A binder for the catalase core domain-containing protein from Penicillium had to contend with a chemically mixed site. Strands bearing aromatic, aliphatic and charged side chains lay beside polar loops and short helices, so that covering any nonpolar surface risked stripping water from a neighboring polar group. All structures and binding effects described here were computed, and none was measured.

The target had the sequence: MQGTVSIHQGPYESIPENASPGLRFLTRFLPAMDSVNPTQDPVDSFFKSNASIIIGSNPSKPVQPATHYESQSRFLSHFHRHIHMAWDMDLTNTNLNTVDSNTTGESQHPLDRPEADAQNPYPLIRYSVMFEATSEAIFKDDPDQFPVKTREFNVLELEGTSDADLRIIQMRIFFDTKPIQARAASLTKSSAYGESQRETQAD

The starting design, an 85-residue minibinder, had the sequence: SSSIIENLDDIIEVLEEFLDERRDLIKVIRRLIKELGDNPEIVEILEDFLEDATDQFKEQKPFLKPYIKALRKRNKNGDLKIIIS

This is the structural model for those sequences.
Amino acid sequence: MQGTVSIHQGPYESIPENASPGLRFLTRFLPAMDSVNPTQDPVDSFFKSNASIIIGSNPSKPVQPATHYESQSRFLSHFHRHIHMAWDMDLTNTNLNTVDSNTTGESQHPLDRPEADAQNPYPLIRYSVMFEATSEAIFKDDPDQFPVKTREFNVLELEGTSDADLRIIQMRIFFDTKPIQARAASLTKSSAYGESQRETQAD
Amino acid sequence: SSSIIENLDDIIEVLEEFLDERRDLIKVIRRLIKELGDNPEIVEILEDFLEDATDQFKEQKPFLKPYIKALRKRNKNGDLKIIIS
């Protein structure tokens, strides 16, 4: 069987228990990632040790998962991703030469992964998971508790030795940063106190 | 967002529409800068928006195009099994 694509249309809370492993991963990962409480689920456990998050507004500066989550939980009182559609692609044992083969130099695209090393005979299970969502964010220091809504696309590259052991090796987030930036600037201008608050509020 | 996804072409269409929406956003911002060019404070804000939108599109398009191509190739070859839930 060549790579299976599984599609879910609806929020991540409604992904069925018998969904494909990539979609099932979202049901565990996104509640943890959407949490703004730094003492709850350890978000790091969903990532491989060298995994990175690449954010569209800073594509040249990959972010460590713990750093990204800490920033979110420091400033937000609420965060939730409402998924409109998600799908995964089973890439296990698939020749991933899906880009033009004449690309020279260092291609770092997840689909250009080399085949399994002959000295490592246990091939890893691979999924690419993609979802479109509207995220809702509320700043802690916003007196109106105004929900800032932003459209985003996310791509997760998953790897593991079994379906239960899948971890993220790369997460890429594409979203419009302007609604978040505009609200943050508005809150800072309305309070000379806001800069002091950010320096003194440790998570 | 209201469309029912029934096959791989629908997924490809969603990805292409996402890219088109981002390109259209860039065009709108450029138009606004042209129309409001006499107000330097507004132009500065819009130029920041344009830079961010352009930087994101420069990453989104080359990153998503290989996935679109892979999906089309597998769909064309009949090698792909779709499961909708």

Each mutant was compared with the parent sequence, meaning the best design up to that point. The starting design could not be placed reliably on the target, so its residues had no assignable contacts.

The first mutant carried methionine in place of the binder's loop residue Ser3 and, in the second helix, isoleucine in place of Asp48 and glutamate in place of Tyr67. The combination was computed to be unfavorable. Its position remained uncertain, leaving no contacts to explain the result.

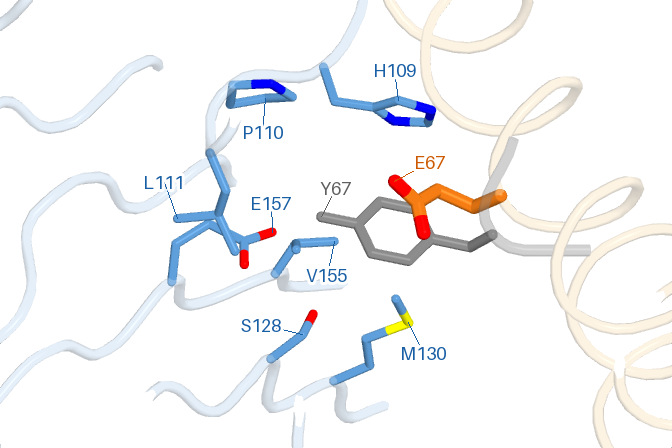
Glutamate (orange) in place of binder Tyr67 (gray), with target residues including Ser128, Met130 and Glu157 in blue. Throughout, dashed lines are the polar contacts of just the one model drawn; the discussion ignores those that don't recur across predictions.

Leucine in place of Phe49 exchanged an aromatic side chain for an aliphatic one in the binder's second helix. This was computed to be essentially neutral. No defined binding mode emerged, and the parent sequence was kept.

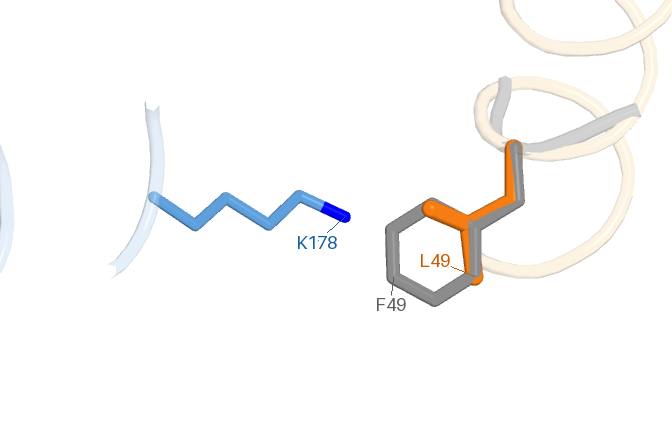
Leucine in place of binder Phe49 near target Lys178, with the old binder overlaid on the new pose.

The next mutant combined threonine in place of Pro62 and serine in place of Ala70, both in the second helix, with threonine in place of the loop residue Leu80. The computed effect was negligible. Binder Thr62 lay against target Thr103 and binder Thr80 against target Val5, while the serine found no consistent partner. These contacts brought no evident advantage, and the mutations were dropped.

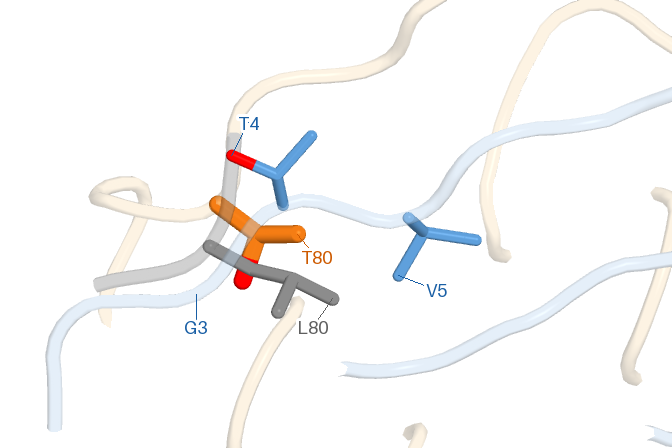
Threonine in place of binder Leu80, with target Gly3, Thr4 and Val5.

Alanine in place of Glu59, in the second helix, was paired with lysine in place of Ile83, in the binder's strand. The pair was computed to be unfavorable. It shifted the charge in the positive direction, but without a dependable complex the cause stayed unknown.

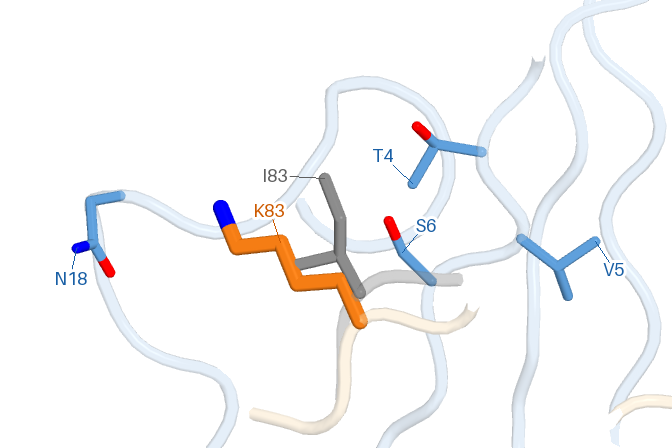
Lysine in place of binder Ile83, with target Thr4, Val5 and Ser6.

Tyrosine in place of Arg22, in the first helix, accompanied asparagine in place of Asp52 and histidine in place of Phe63, in the second. Together they were computed to be unfavorable. The binder again had no settled position, and no single mutation could be blamed.

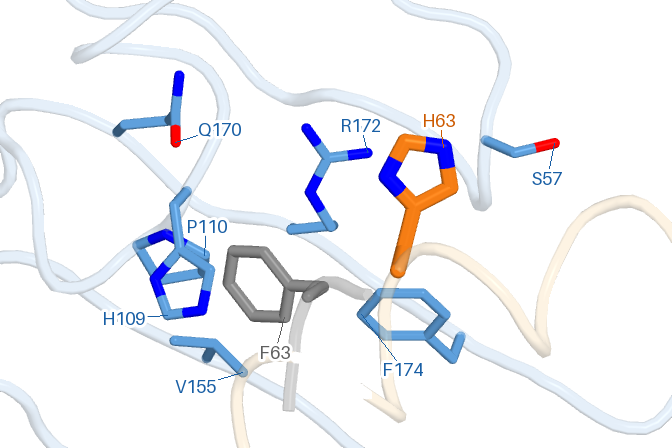
Histidine in place of binder Phe63, with target Val155, Arg172 and Phe174.

Aspartate in place of Ser85 added a negative charge at the binder's C terminus and was computed to be unfavorable. No interface was resolved that might have shown why.

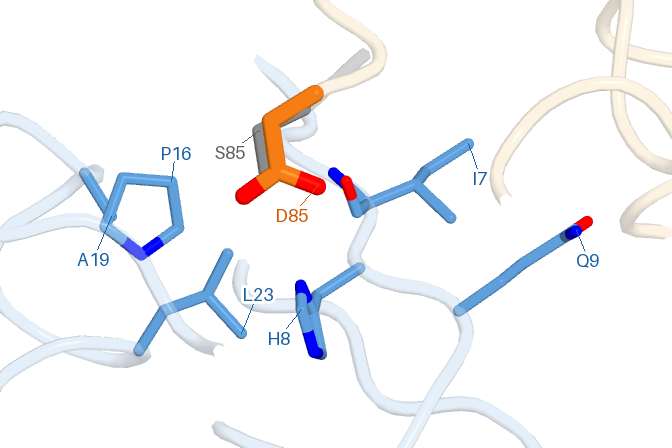
Aspartate in place of binder Ser85, with target Ile7, His8 and Gln9.

Valine in place of Ile11 and methionine in place of Leu15 altered the first helix, while proline in place of Lys81 altered the loop preceding the strand. This mutant was computed to be favorable and became the parent sequence. A defined complex appeared, in which the valine met target Ile7, Met85 and Trp87, the methionine met target Trp87, Met130 and Phe153, and the proline rested on target Val5 and Ile7. The smaller valine and flexible methionine may have fitted this hydrophobic face better, and proline may have steadied the approach to the strand, although their contributions were not separated.

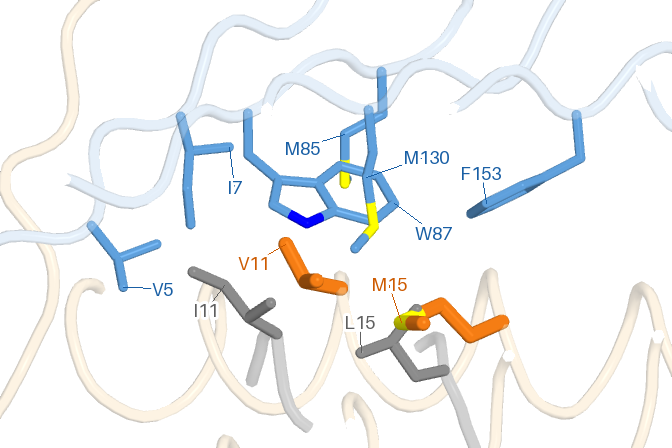
Valine in place of binder Ile11 and methionine in place of Leu15, with target Ile7, Trp87, Met130 and Phe153.

Threonine was then introduced in place of Gln56, a second-helix residue that lay against target Gly56 and Ser57. The mutation was computed to be favorable and was carried forward. Threonine only grazed that loop, but binder Ile5 now reached target Ile7 and Gln9, and binder Phe18 reached target Glu152. Meanwhile, binder Tyr67 lost its contact with target Met89 and its hydrogen bond to target Ser128, and binder Arg74 left target Val5. The shorter side chain perhaps allowed the whole binder to settle differently.

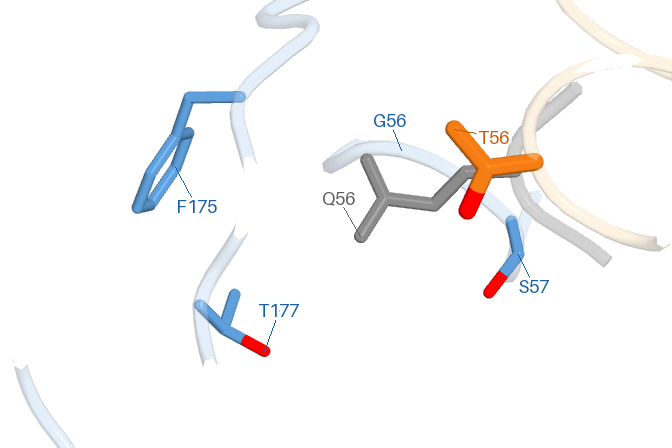
Threonine in place of binder Gln56, with target Gly56, Ser57 and Thr177.

Another mutant had phenylalanine in place of Asp10, asparagine in place of Ile82 and tryptophan in place of Ile84. The aspartate, in the first helix, had only brushed target Met85. The isoleucines belonged to the binder's strand, whose backbone paired with target Val5 and Ile7; the first also touched target Thr4 and Ser6, and the second target Pro16, Ala19 and Leu23. The mutant was computed to be strongly unfavorable, and the defined complex was lost. Asparagine's poor strand propensity or tryptophan's bulk could have disrupted the pairing, though the phenylalanine could not be excluded.

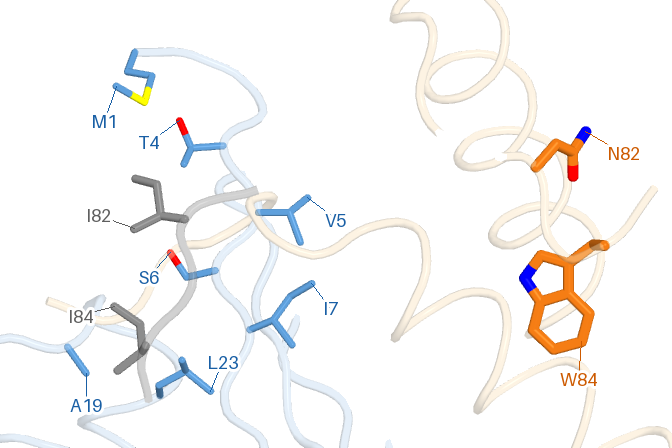
Tryptophan in place of binder Ile84 and asparagine in place of Ile82, overlaid on the earlier pose with target Val5, Ile7, Ala19 and Leu23.

Leucine in place of Phe18 was combined with valine in place of Arg74. From the first helix, the phenylalanine had contacted target Glu152, Phe153 and Phe174; from the second, the arginine had hydrogen-bonded to the backbone of target Gly3. The computed effect was highly unfavorable, with no reliable placement remaining. Loss of aromatic packing, of the hydrogen bond, or of both was a plausible cause.

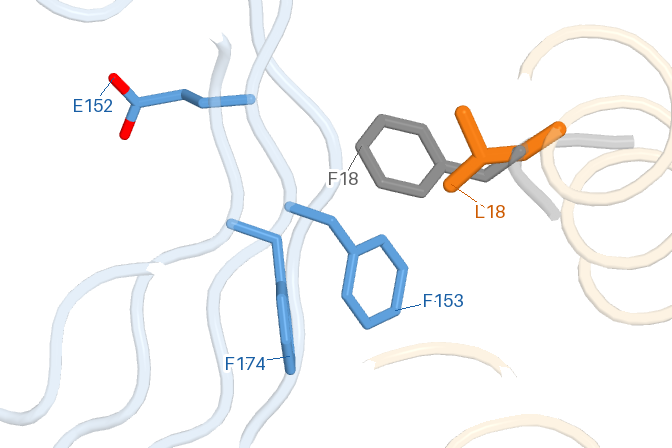
Leucine in place of binder Phe18, overlaid on the earlier pose with target Glu152, Phe153 and Phe174.

Phenylalanine in place of Asp79 changed a binder loop residue that had no persistent contact with the target. It was computed to be strongly unfavorable, and the binding mode became uncertain. The contacts did not explain this, although the aspartate may have supported the shape of the loop leading to the strand.

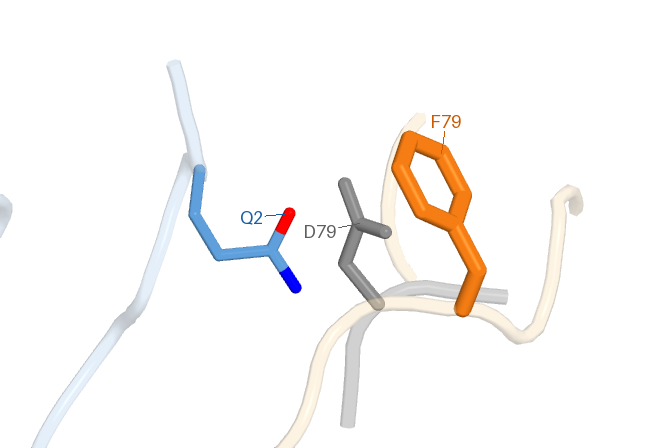
Phenylalanine in place of binder Asp79, with target Gln2.

In the second helix, tryptophan in place of Phe49 was tried with tyrosine in place of Ala70. The phenylalanine had rested on target Lys178, whereas the alanine had scarcely reached target Met89 and Leu111. Computed to be favorable, the pair entered the parent sequence. Tryptophan kept the lysine contact and added a hydrogen bond to target Asp176, while tyrosine lay across target Met89, Leu91, Thr94 and Leu96. Among other shifts, binder Ser3 and Asp52 gained hydrogen bonds to target Gln9 and Thr177, respectively. An indole, which offers both a broad face and a donor, plausibly suited its charged neighbors, but neither mutation was tested alone.

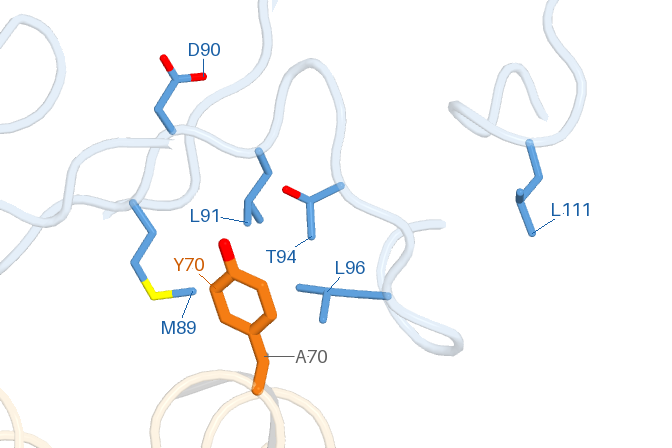
Tyrosine in place of binder Ala70, with target Met89, Leu91, Thr94 and Leu96.

The same helix then received histidine in place of Asp52 and isoleucine in place of Phe63. The aspartate had hydrogen-bonded to target Ser57 and Thr177, and the phenylalanine had contacted target Val155, Arg172 and Phe174. This mutant was computed to be markedly unfavorable, although it retained a defined complex. Histidine bonded to target Asp176 and Thr177 and touched Lys178 but gave up Ser57, and isoleucine no longer reached target Val155. Poorer filling of the ring's space, or the lost link to the serine, may have outweighed the new interactions.

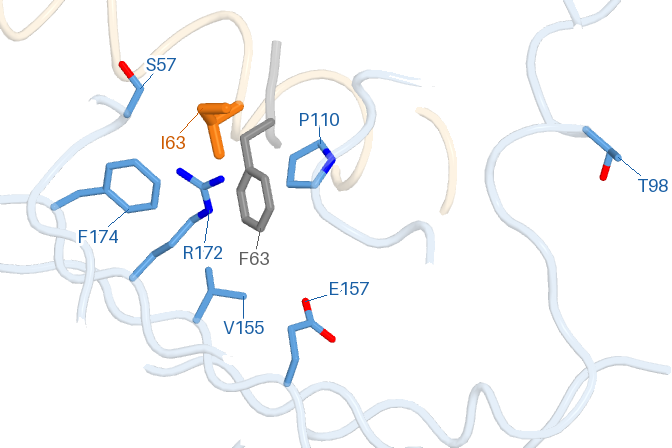
Isoleucine in place of binder Phe63, with target Val155, Arg172 and Phe174.

Tryptophan in place of Glu59, a second-helix residue lying against target Pro59, was computed to be strongly unfavorable. The binder could no longer be positioned with confidence. Aromatic rings often stack well on proline, but there may have been too little room beside this target loop.

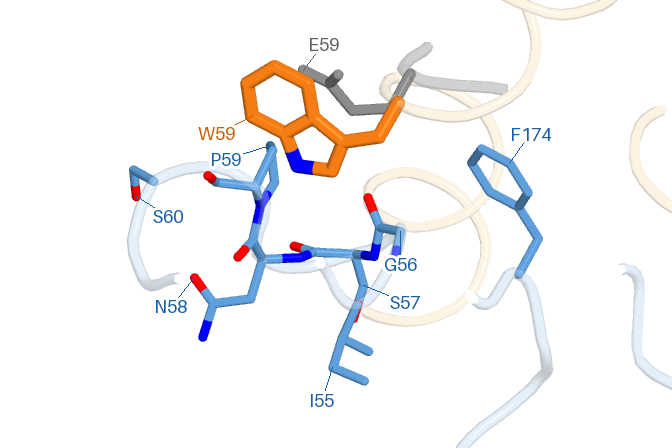
Tryptophan in place of binder Glu59, overlaid on the earlier pose with target Ser57, Asn58 and Pro59.

Glutamate in place of Tyr67 was next examined alone. In the parent sequence, this second-helix tyrosine touched target Met89, Leu96 and Met130 and hydrogen-bonded to target Ser128 and Glu157. The computed outcome was very unfavorable, and no dependable complex remained. Glutamate probably sacrificed the ring's packing while bringing a negative charge close to target Glu157.

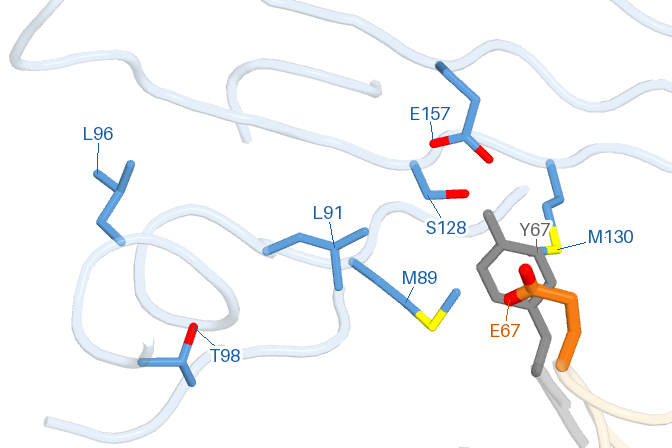
Glutamate in place of binder Tyr67, with target Met89, Ser128, Met130 and Glu157.

Asparagine in place of Tyr70 removed the second-helix ring that had covered target Met89, Leu91, Thr94 and Leu96. The mutation was computed to be favorable and was retained. Asparagine made only glancing contact with target Met89, Leu96 and Leu111, while binder Arg74 regained target Val5. The tyrosine's packing was thus dispensable, and a smaller residue may have let this end of the helix sit more comfortably.

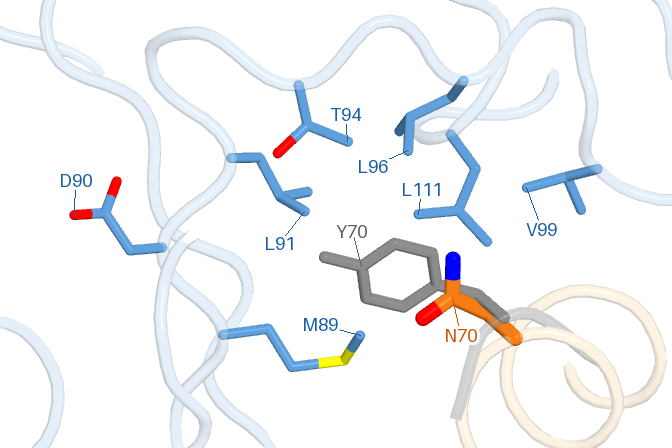
Asparagine in place of binder Tyr70, with target Met89, Leu96 and Leu111.

Phenylalanine was introduced in place of Arg22, which had extended from the first helix to target Asp176. This was computed to be highly unfavorable and left the binder without a clear orientation. A nonpolar ring was presumably a poor substitute for a positive charge beside a carboxylate.

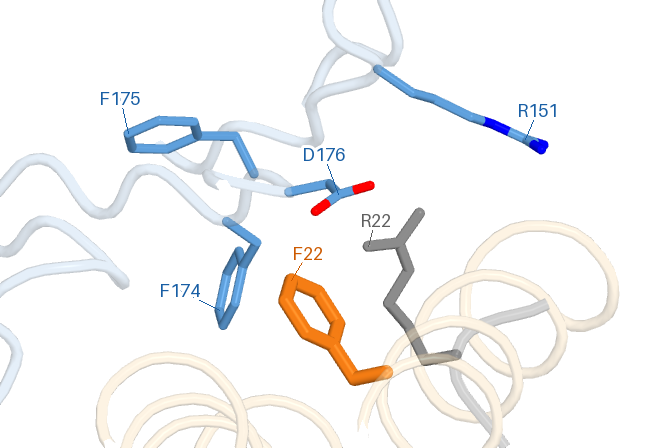
Phenylalanine in place of binder Arg22, with target Arg151, Phe174 and Asp176.

A further mutant combined arginine in place of Glu21, phenylalanine in place of Arg22 and valine in place of Ser85. In the first helix, the glutamate had formed a salt bridge with target Arg151 and the original arginine had touched target Asp176; the terminal serine had hydrogen-bonded to target His8. The set was computed to be strongly unfavorable, again without a defined complex. Charge reversal beside target Arg151 was likely repulsive, but the phenylalanine alone had already caused a large predicted loss, so the cost of the other mutations was unknown.

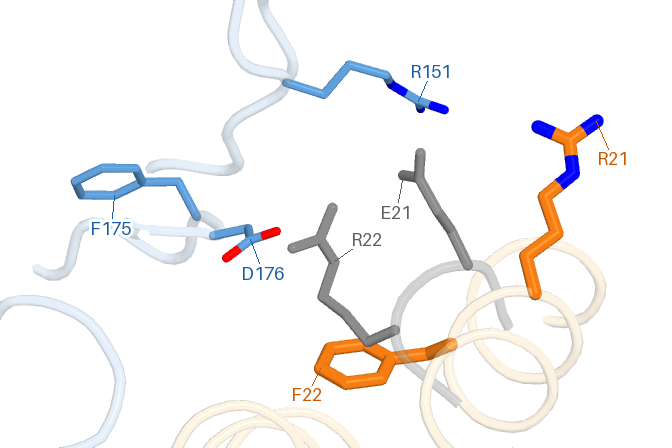
Arginine in place of binder Glu21 and phenylalanine in place of Arg22, overlaid on the earlier pose with target Arg151, Phe175 and Asp176.

The best design overall was the mutant that introduced Asn70, with the sequence: SSSIIENLDDVIEVMEEFLDERRDLIKVIRRLIKELGDNPEIVEILEDWLEDATDTFKEQKPFLKPYIKNLRKRNKNGDLPIIIS

It differed from the starting design in carrying Val11, Met15, Trp49, Thr56, Asn70 and Pro81. Its binding was computed to be far more favorable, and its interface was predicted with confidence.

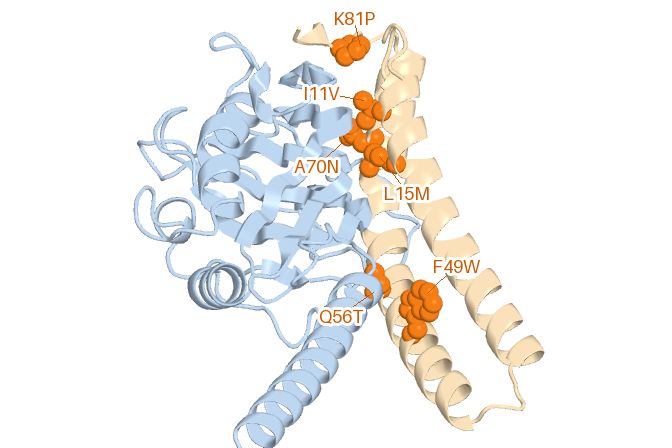
The final complex, with the target pale blue, the binder pale orange and the side chains that differ from the start as orange spheres.

Taken together, the predictions favored a binder that covered the target's hydrophobic strands with two helices and paired a strand of its own with target Val5 and Ile7. That strand was suited by β-branched, nonpolar residues, binder Ile82 and Ile84, preceded by Pro81. On the first helix, moderately sized hydrophobic side chains at positions 11 and 15 flanked target Trp87, and an aromatic ring at 18 met target Phe153 and Phe174. On the second, the favored residues were phenylalanine at 63, reaching target Val155, and tyrosine at 67, combining packing with hydrogen bonds to target Ser128 and Glu157. Of these preferences, only the tyrosine was tested in isolation.

Around this core, the predictions favored polar complementarity: binder Glu21 opposite target Arg151, binder Arg22 and Trp49 beside target Asp176, and binder Asp52 bonded to target Ser57 and Thr177. Compact polar residues did better than the larger ones they replaced at binder positions 56 and 70, despite touching less of the target when introduced. The changes to avoid, as modelled, were a carboxylate at binder position 67, bulky aromatic rings in place of the charged residues at 22, 59 and 79, and combinations that removed the rings at 18 or 63 or replaced the isoleucines of the pairing strand.